Side-chain replacements in a nanobody against a staphylococcal heavy-metal-associated domain

The target is a heavy-metal-associated domain-containing protein from Staphylococcus.

Target sequence: MQIDRVFVEGLDEEQQRTDLTQRLNHMIGVKGVSIDGHLQCVTLKYETPMNLNTLEKEIYDAGFKVLRTVKGEITNE

Starting nanobody, numbered sequentially rather than by an antibody scheme: DVQLVESGGGLVQPGGSLRLSCAASESGFISGIMGWYRQGPGEQRELVAVILDSDSTLYADSVKGRFTISRDNAKNMVYLLMSNLRPEDTAVYYCNRGSNAPWGQGTQVTVSS

Modelled complex:
Amino acid sequence: MQIDRVFVEGLDEEQQRTDLTQRLNHMIGVKGVSIDGHLQCVTLKYETPMNLNTLEKEIYDAGFKVLRTVKGEITNE
Amino acid sequence: DVQLVESGGGLVQPGGSLRLSCAASESGFISGIMGWYRQGPGEQRELVAVILDSDSTLYADSVKGRFTISRDNAKNMVYLLMSNLRPEDTAVYYCNRGSNAPWGQGTQVTVSS
């Protein structure tokens, strides 16, 4: 189980955050999505072989810009 | 309602091969991201192979190099080619496209010497 954080530009409105959450939660291998609107940070919980690169691409395809990612450093493992 | 029907399982010796098929009841259903899961006796369901909408593929380390996921959009079919099978691959195999899709009955694969 992998937990990574993705910092994203453009998550200012609650409906945008809700829509992205639903979009990501429907992806195969995704086990949890939470979005902090203040930090504009998407926390992704997912299982292999799903990977962060594929999930970042989905965020871009949804119309948002990925600024940076943090792999597991905020969570213990 | 879309229905997914898995088939092609059976009893095979270690080192053998099988091709699993997944038929979807609606045209276009399998054109997005699709995957194969398996569930062994007393185990949780495990994602083992994924085919992306770009046709790129992802595999669990336990099956990499031995399993190949593919699809035929014209036939509305997803396949899992399994080679060099091991007893540890014994499971019921399911295809699906995500957490919101209903599960089919699956197809049993048994690898036994």

All structures and changes in binding described here are computed, not measured.

The first variant carries Ser99→Asp in the nanobody's CDR3, and predicted affinity falls. In the starting design, which is the incumbent, Ser99 hydrogen-bonds to the backbone of target Asn25. Aspartate normally cannot donate a hydrogen bond and may be a poor substitute for the hydroxyl, but this is an inference, since the variant cannot be placed reliably on the target.

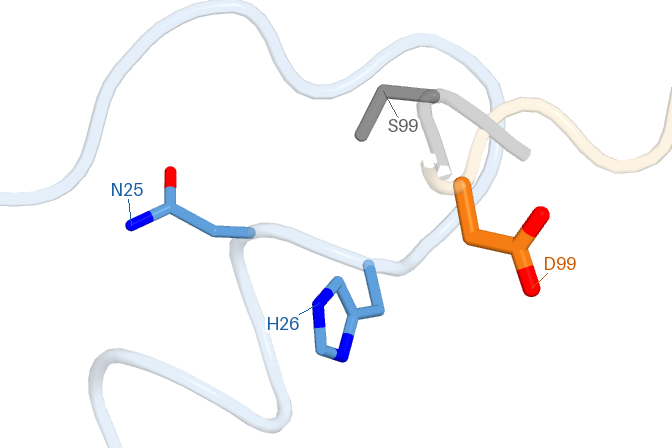
Ser99→Asp beside target Asn25 and His26, with the old side chain gray, the new one orange and target residues blue. The close-ups each come from a single predicted structure, whose polar contacts are dashed; the discussion ignores those that don't recur across predictions.

Ile33→Phe in CDR1 together with Asn100→Met in CDR3 ranks far lower. Ile33 only grazes target Met27 and Ile28, while Asn100 hydrogen-bonds to and packs against target His26. The pair adds bulk and removes an amide, and with no dependable model of the complex, neither can be singled out.

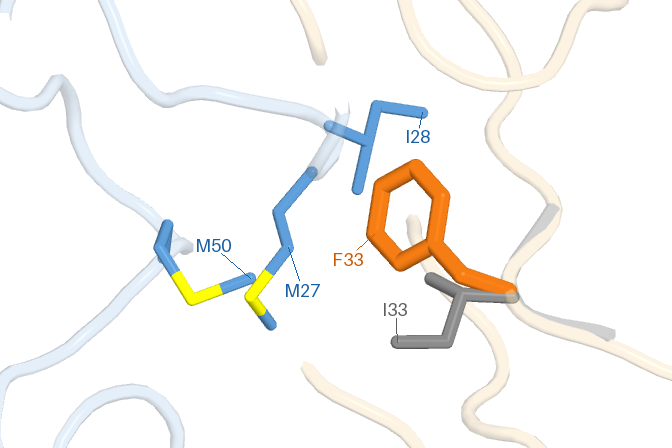
Ile33→Phe near target Met27, Ile28 and Met50, superimposed on the incumbent's pose.

Ile33→Phe alone is predicted to be very harmful, so it needs no help from the methionine to cause a large loss. The binding mode is again uncertain. Light contact with target Met27 and Ile28 need not mean that there is room for a rigid aromatic ring.

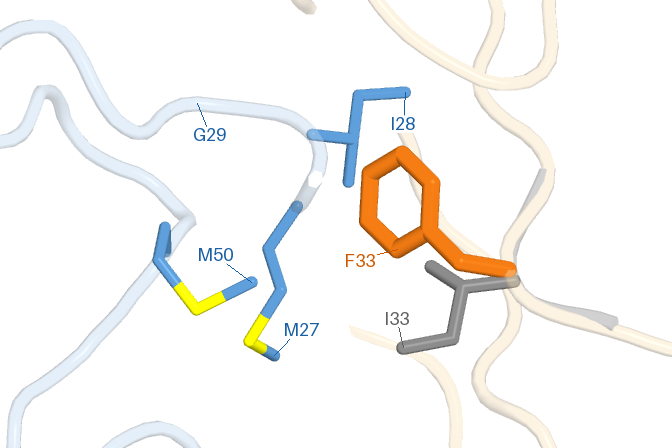
Ile33→Phe overlaid on the incumbent's pose, with target Met27, Ile28, Gly29 and Met50.

With Leu58→Ile in CDR2, predicted affinity falls sharply. Leu58 lies against target Pro49, and its isomer yields no trustworthy pose. Isoleucine is just as hydrophobic but branches closer to the backbone, which suggests that shape matters at this contact.

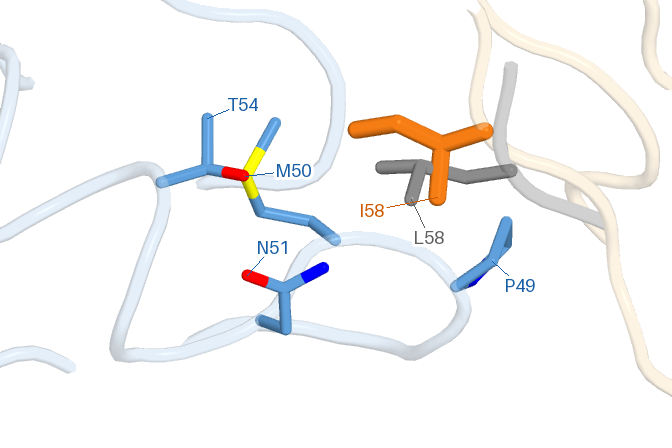
Leu58→Ile with target Pro49, Met50, Asn51 and Thr54.

A variant combining Tyr59→Asn in CDR2 with Ser99→Thr is predicted to bind more weakly. Tyr59 brushes target Pro49, and Ser99 bonds to the backbone of target Asn25. Threonine keeps a hydroxyl but adds a methyl, while asparagine gives up the ring. The pose is unresolved, and either could be responsible.

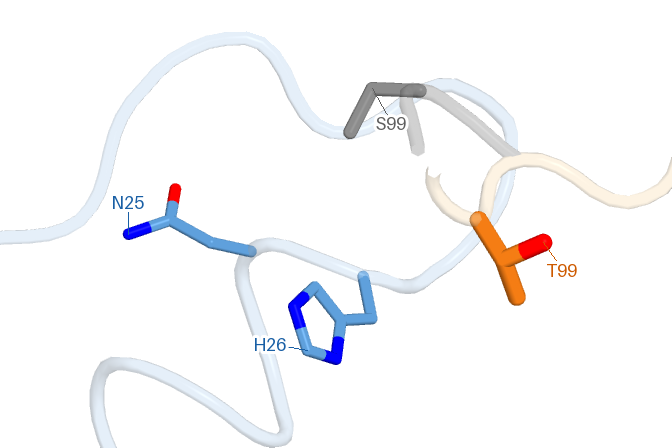
Ser99→Thr beside target Asn25 and His26, laid onto the incumbent's pose.

Leu52→His, in CDR2, ranks lower. The leucine rests against Thr54 in a target helix. A flat, polar imidazole may make that nonpolar contact less well, although the model is too uncertain to show where it goes.

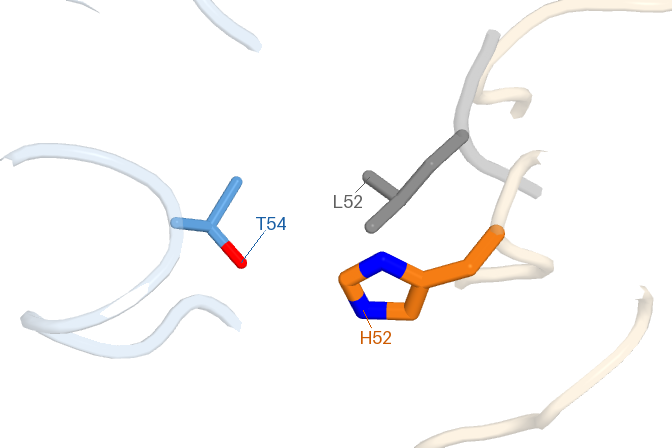
Leu52→His next to target Thr54.

Gly35→Ala in CDR1 with Asn100→Asp is predicted to bind much more weakly. Gly35 sits at the edge of contact with target Ile28, where a methyl might crowd it, and aspartate puts a charge in place of the amide that bonds to target His26. No convincing pose emerges to distinguish these possibilities.

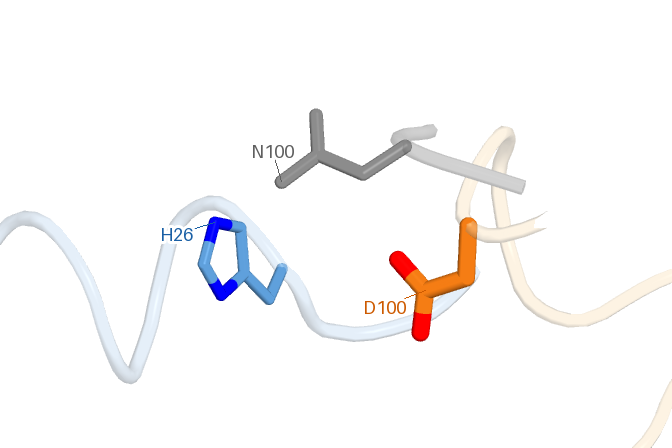
Asn100→Asp with target His26, shown in the incumbent's pose.

Predicted affinity falls steeply with Leu52→Arg. A long, charged side chain replaces the leucine on target Thr54, and the complex loses any well-defined arrangement. As with histidine, a reasonable reading is that this spot prefers a nonpolar partner.

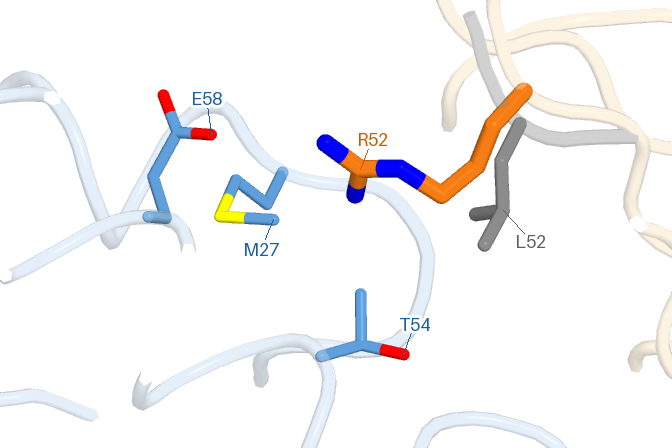
Leu52→Arg superimposed on the incumbent's pose, with target Met27, Thr54 and Glu58.

Asn100→Ser is predicted to be harmful. Serine is still polar but shorter, so it may be unable to reproduce the asparagine's hydrogen bond and packing with target His26. Its own contacts cannot be assigned with confidence.

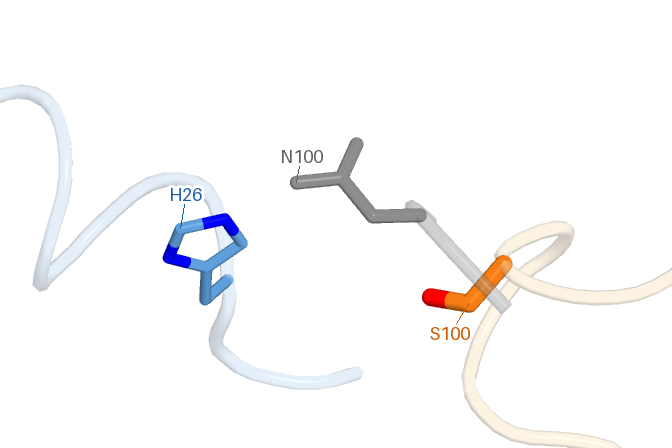
Asn100→Ser beside target His26.

The pair Leu52→Asn and Ser99→Gln ranks far lower. It disturbs both the nonpolar contact with target Thr54 and the hydrogen bond to the backbone of target Asn25. The loss fits the earlier result of putting polar groups at position 52, but the pose is unreliable and the glutamine's share is unknown.

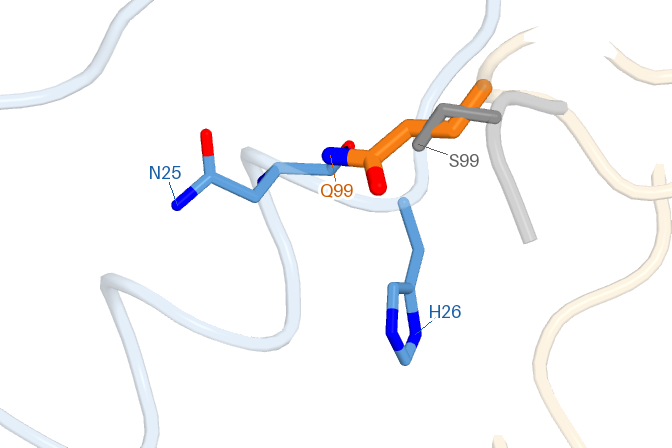
Ser99→Gln with target Asn25 and His26.

When CDR3 receives Ala101→Gly, predicted affinity falls. Ala101 has no consistent contact with the target and the variant has no settled pose, so contacts do not explain this. Glycine may simply loosen the loop.

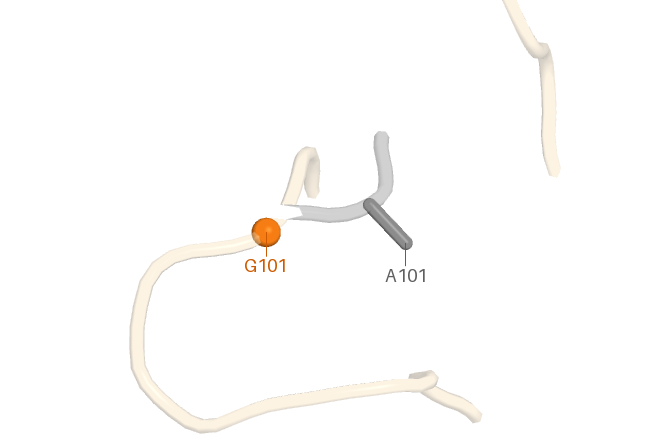
Ala101→Gly, with no target residue close enough to draw.

Arg97→Ile, also in CDR3, is predicted to be very harmful. Arg97 only skims target His26 and Ile28, too little to account for so large a loss. A branched hydrophobic residue could upset the base of the loop, but there is no reliable structure against which to check that.

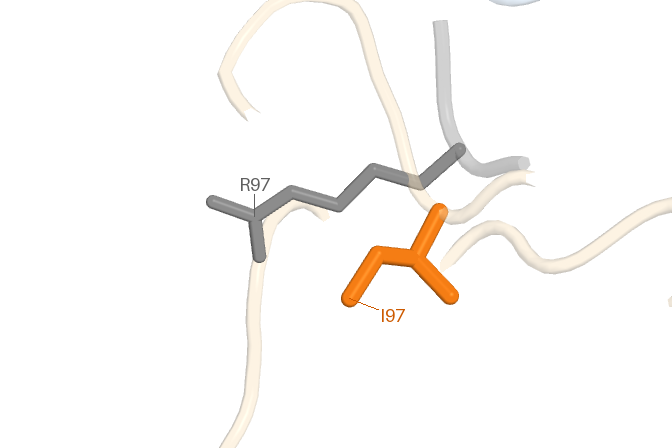
Arg97→Ile laid onto the incumbent's pose, with no target residue near enough to show.

Leu52→Asp with Tyr59→Thr is predicted to bind far more weakly. A carboxylate replaces the leucine on target Thr54, and a small side chain replaces the ring near target Pro49. Burying the charge would be costly, though the pose is doubtful and the two effects cannot be separated.

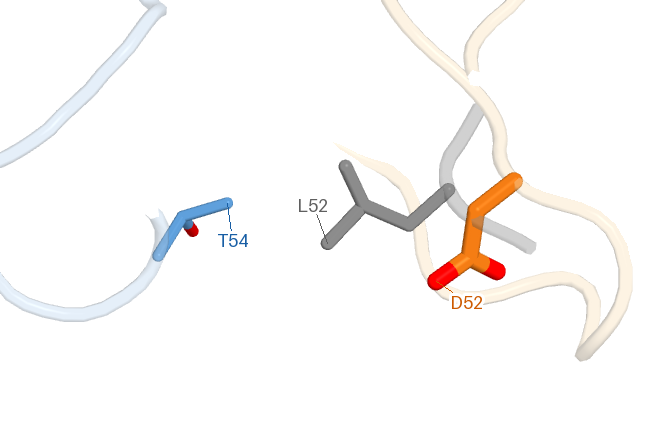
Leu52→Asp near target Thr54, overlaid on the incumbent's pose.

Val50→Thr in CDR2, paired with Tyr59→Thr, ranks far lower and cannot be positioned with confidence. Val50 packs against target Ile28, and threonine keeps its shape while putting a hydroxyl into a hydrophobic contact. That is a plausible penalty, but the tyrosine beside target Pro49 is also gone. The starting design remains the incumbent.

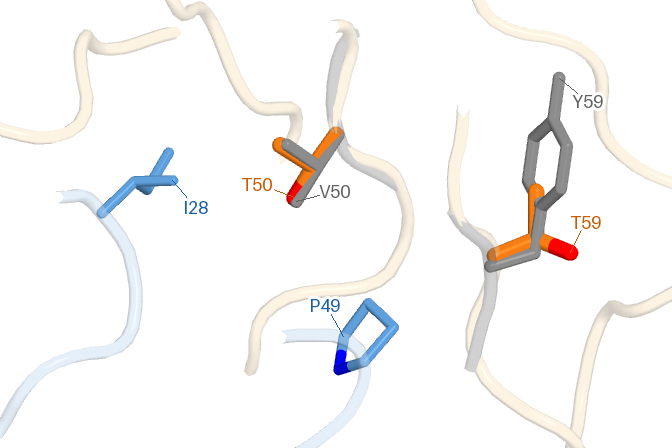
Val50→Thr and Tyr59→Thr with target Ile28 and Pro49, shown in the incumbent's pose.

With Ile33→Gln, predicted affinity rises sharply, and this variant becomes the incumbent. Where isoleucine made only glancing contact, glutamine packs against target Met27 and Ile28 and hydrogen-bonds to the backbone of target His26 and Ile28. Its flexible stem and terminal amide seem to suit a loop that offers both hydrophobic side chains and available backbone groups, which neither isoleucine nor phenylalanine can hydrogen-bond to. Elsewhere, the nanobody's Leu58 gains contact with target Met50, while Ser99 loses its bond to target Asn25 and Asn100 stops packing on target His26. The gains apparently outweigh these losses in CDR3.

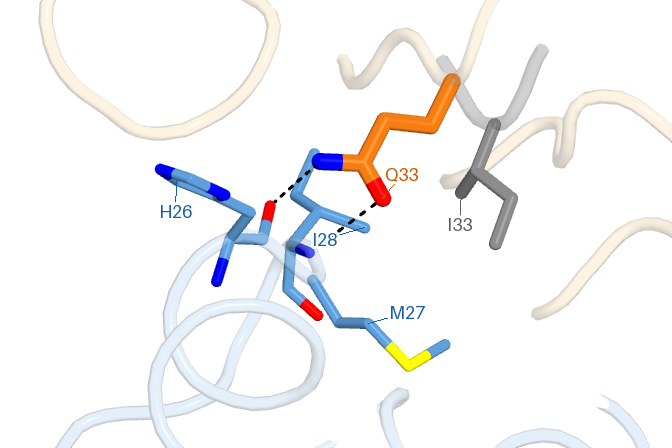
Ile33→Gln with target His26, Met27 and Ile28.

Gln33→Ile together with Gly98→His in CDR3 ranks far lower than the new incumbent. The restored isoleucine packs on target Ile28 but gives up both backbone hydrogen bonds and the contact with target Met27. Gly98 only brushed target Ile28, whereas the histidine leans on target His26. The nanobody's Leu47 picks up target Glu47 and Ser99 bonds to the backbone of target Val30, while Leu58 loses target Met50. Losing the glutamine is probably enough to explain the fall, so the histidine's own effect remains open.

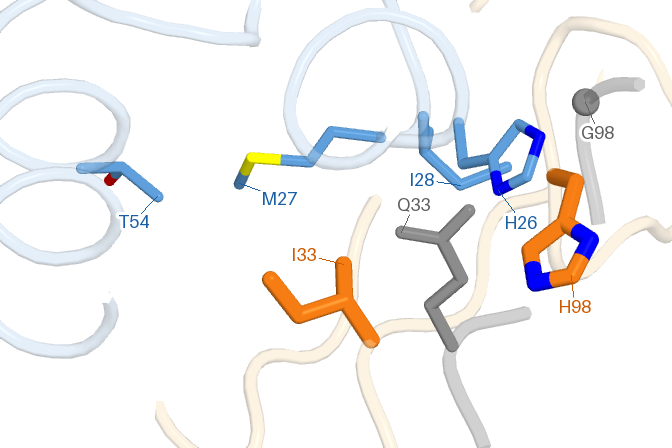
Gln33→Ile and Gly98→His among target His26, Met27, Ile28 and Thr54.

Tyr59→Phe, made on the Gln33 incumbent, is predicted to be harmless, with essentially no change in rank. Both rings make the same marginal contact with target Pro49, so the hydroxyl appears dispensable. The incumbent keeps its tyrosine.

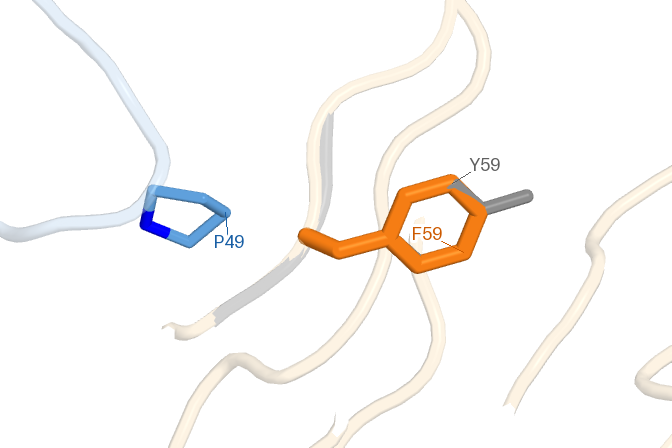
Tyr59→Phe beside target Pro49.

Leu52→Met leaves predicted affinity about level and is not carried forward. In this incumbent, Leu52 makes only slight contact with target Ile28 and Thr54. Methionine packs more fully against Thr54 without a clear benefit. Its tolerance fits a preference for nonpolar side chains here, although the polar replacements were tested before Gln33 was present.

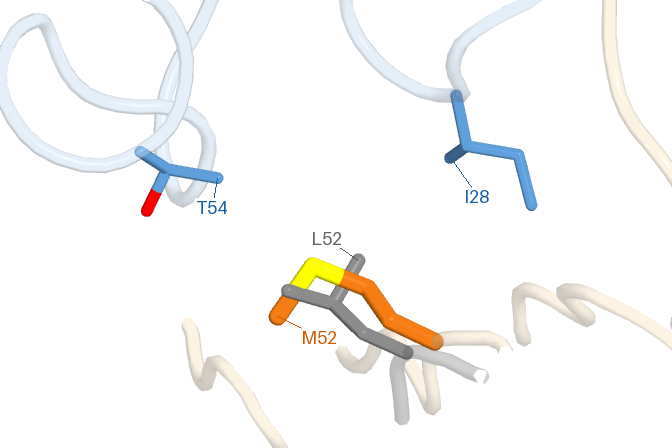
Leu52→Met with target Ile28 and Thr54.

Arg97→Asp combined with Ser99→Tyr is predicted to bind more tightly, and both replacements enter the incumbent. Aspartate grazes target Ile28 just as arginine did. Ser99 had no steady target contact once Gln33 was in place, whereas tyrosine both packs against and hydrogen-bonds to target His26. A ring bearing a hydroxyl is a natural partner for an imidazole and is the more visible explanation, but neither replacement is tested alone, and the charge reversal may contribute. The result also suggests that the earlier loss with Ile97 did not reflect a strict need for positive charge.

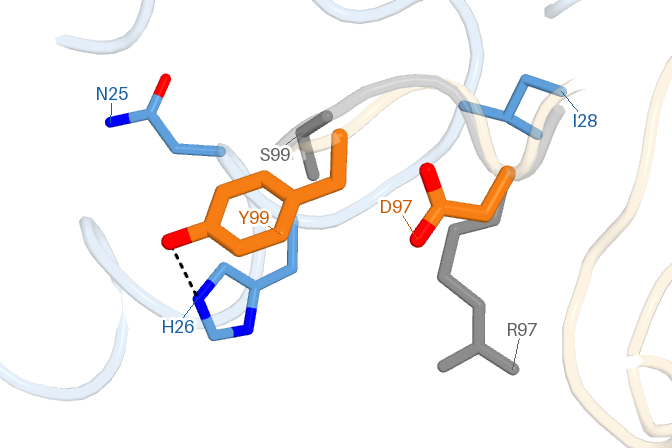
Ser99→Tyr and Arg97→Asp with target Asn25, His26 and Ile28.

This variant is the best overall. It carries Ile33→Gln, Arg97→Asp and Ser99→Tyr, ranks far higher than the starting design and has a confidently modelled interface.

Final sequence: DVQLVESGGGLVQPGGSLRLSCAASESGFISGQMGWYRQGPGEQRELVAVILDSDSTLYADSVKGRFTISRDNAKNMVYLLMSNLRPEDTAVYYCNDGYNAPWGQGTQVTVSS

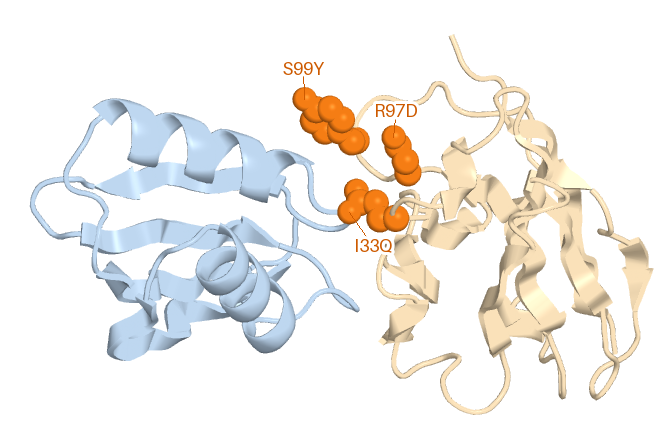
The final complex, with the target pale blue, the nanobody pale orange and the side chains that differ from the start as orange spheres.

The predictions favor a binder that surrounds target Ile28 with hydrophobic groups while hydrogen-bonding to the backbone around it. In this nanobody, framework Tyr37 and Leu47 join Val50 against Ile28, and Gln33 supplies the backbone bonds, the best-supported gain of the run. Target Pro49 takes nonpolar packing from Leu47 and Leu58, with Leu58 also reaching target Met50. Target His26 suits a side chain that can both pack and hydrogen-bond, as Asn100 does at the start and Tyr99 does in the final design, where it comes paired with Asp97. Nanobody position 52 accepts leucine or methionine, and position 59 accepts tyrosine or phenylalanine.

The predictions disfavor phenylalanine at nanobody position 33, isoleucine at 58 or 97, and polar or charged side chains at 52. They also argue against aspartate at 99, serine at 100 and glycine at 101. All of these were tested on the starting design and gave uncertain poses, so the ranking is better supported than any structural reason for it.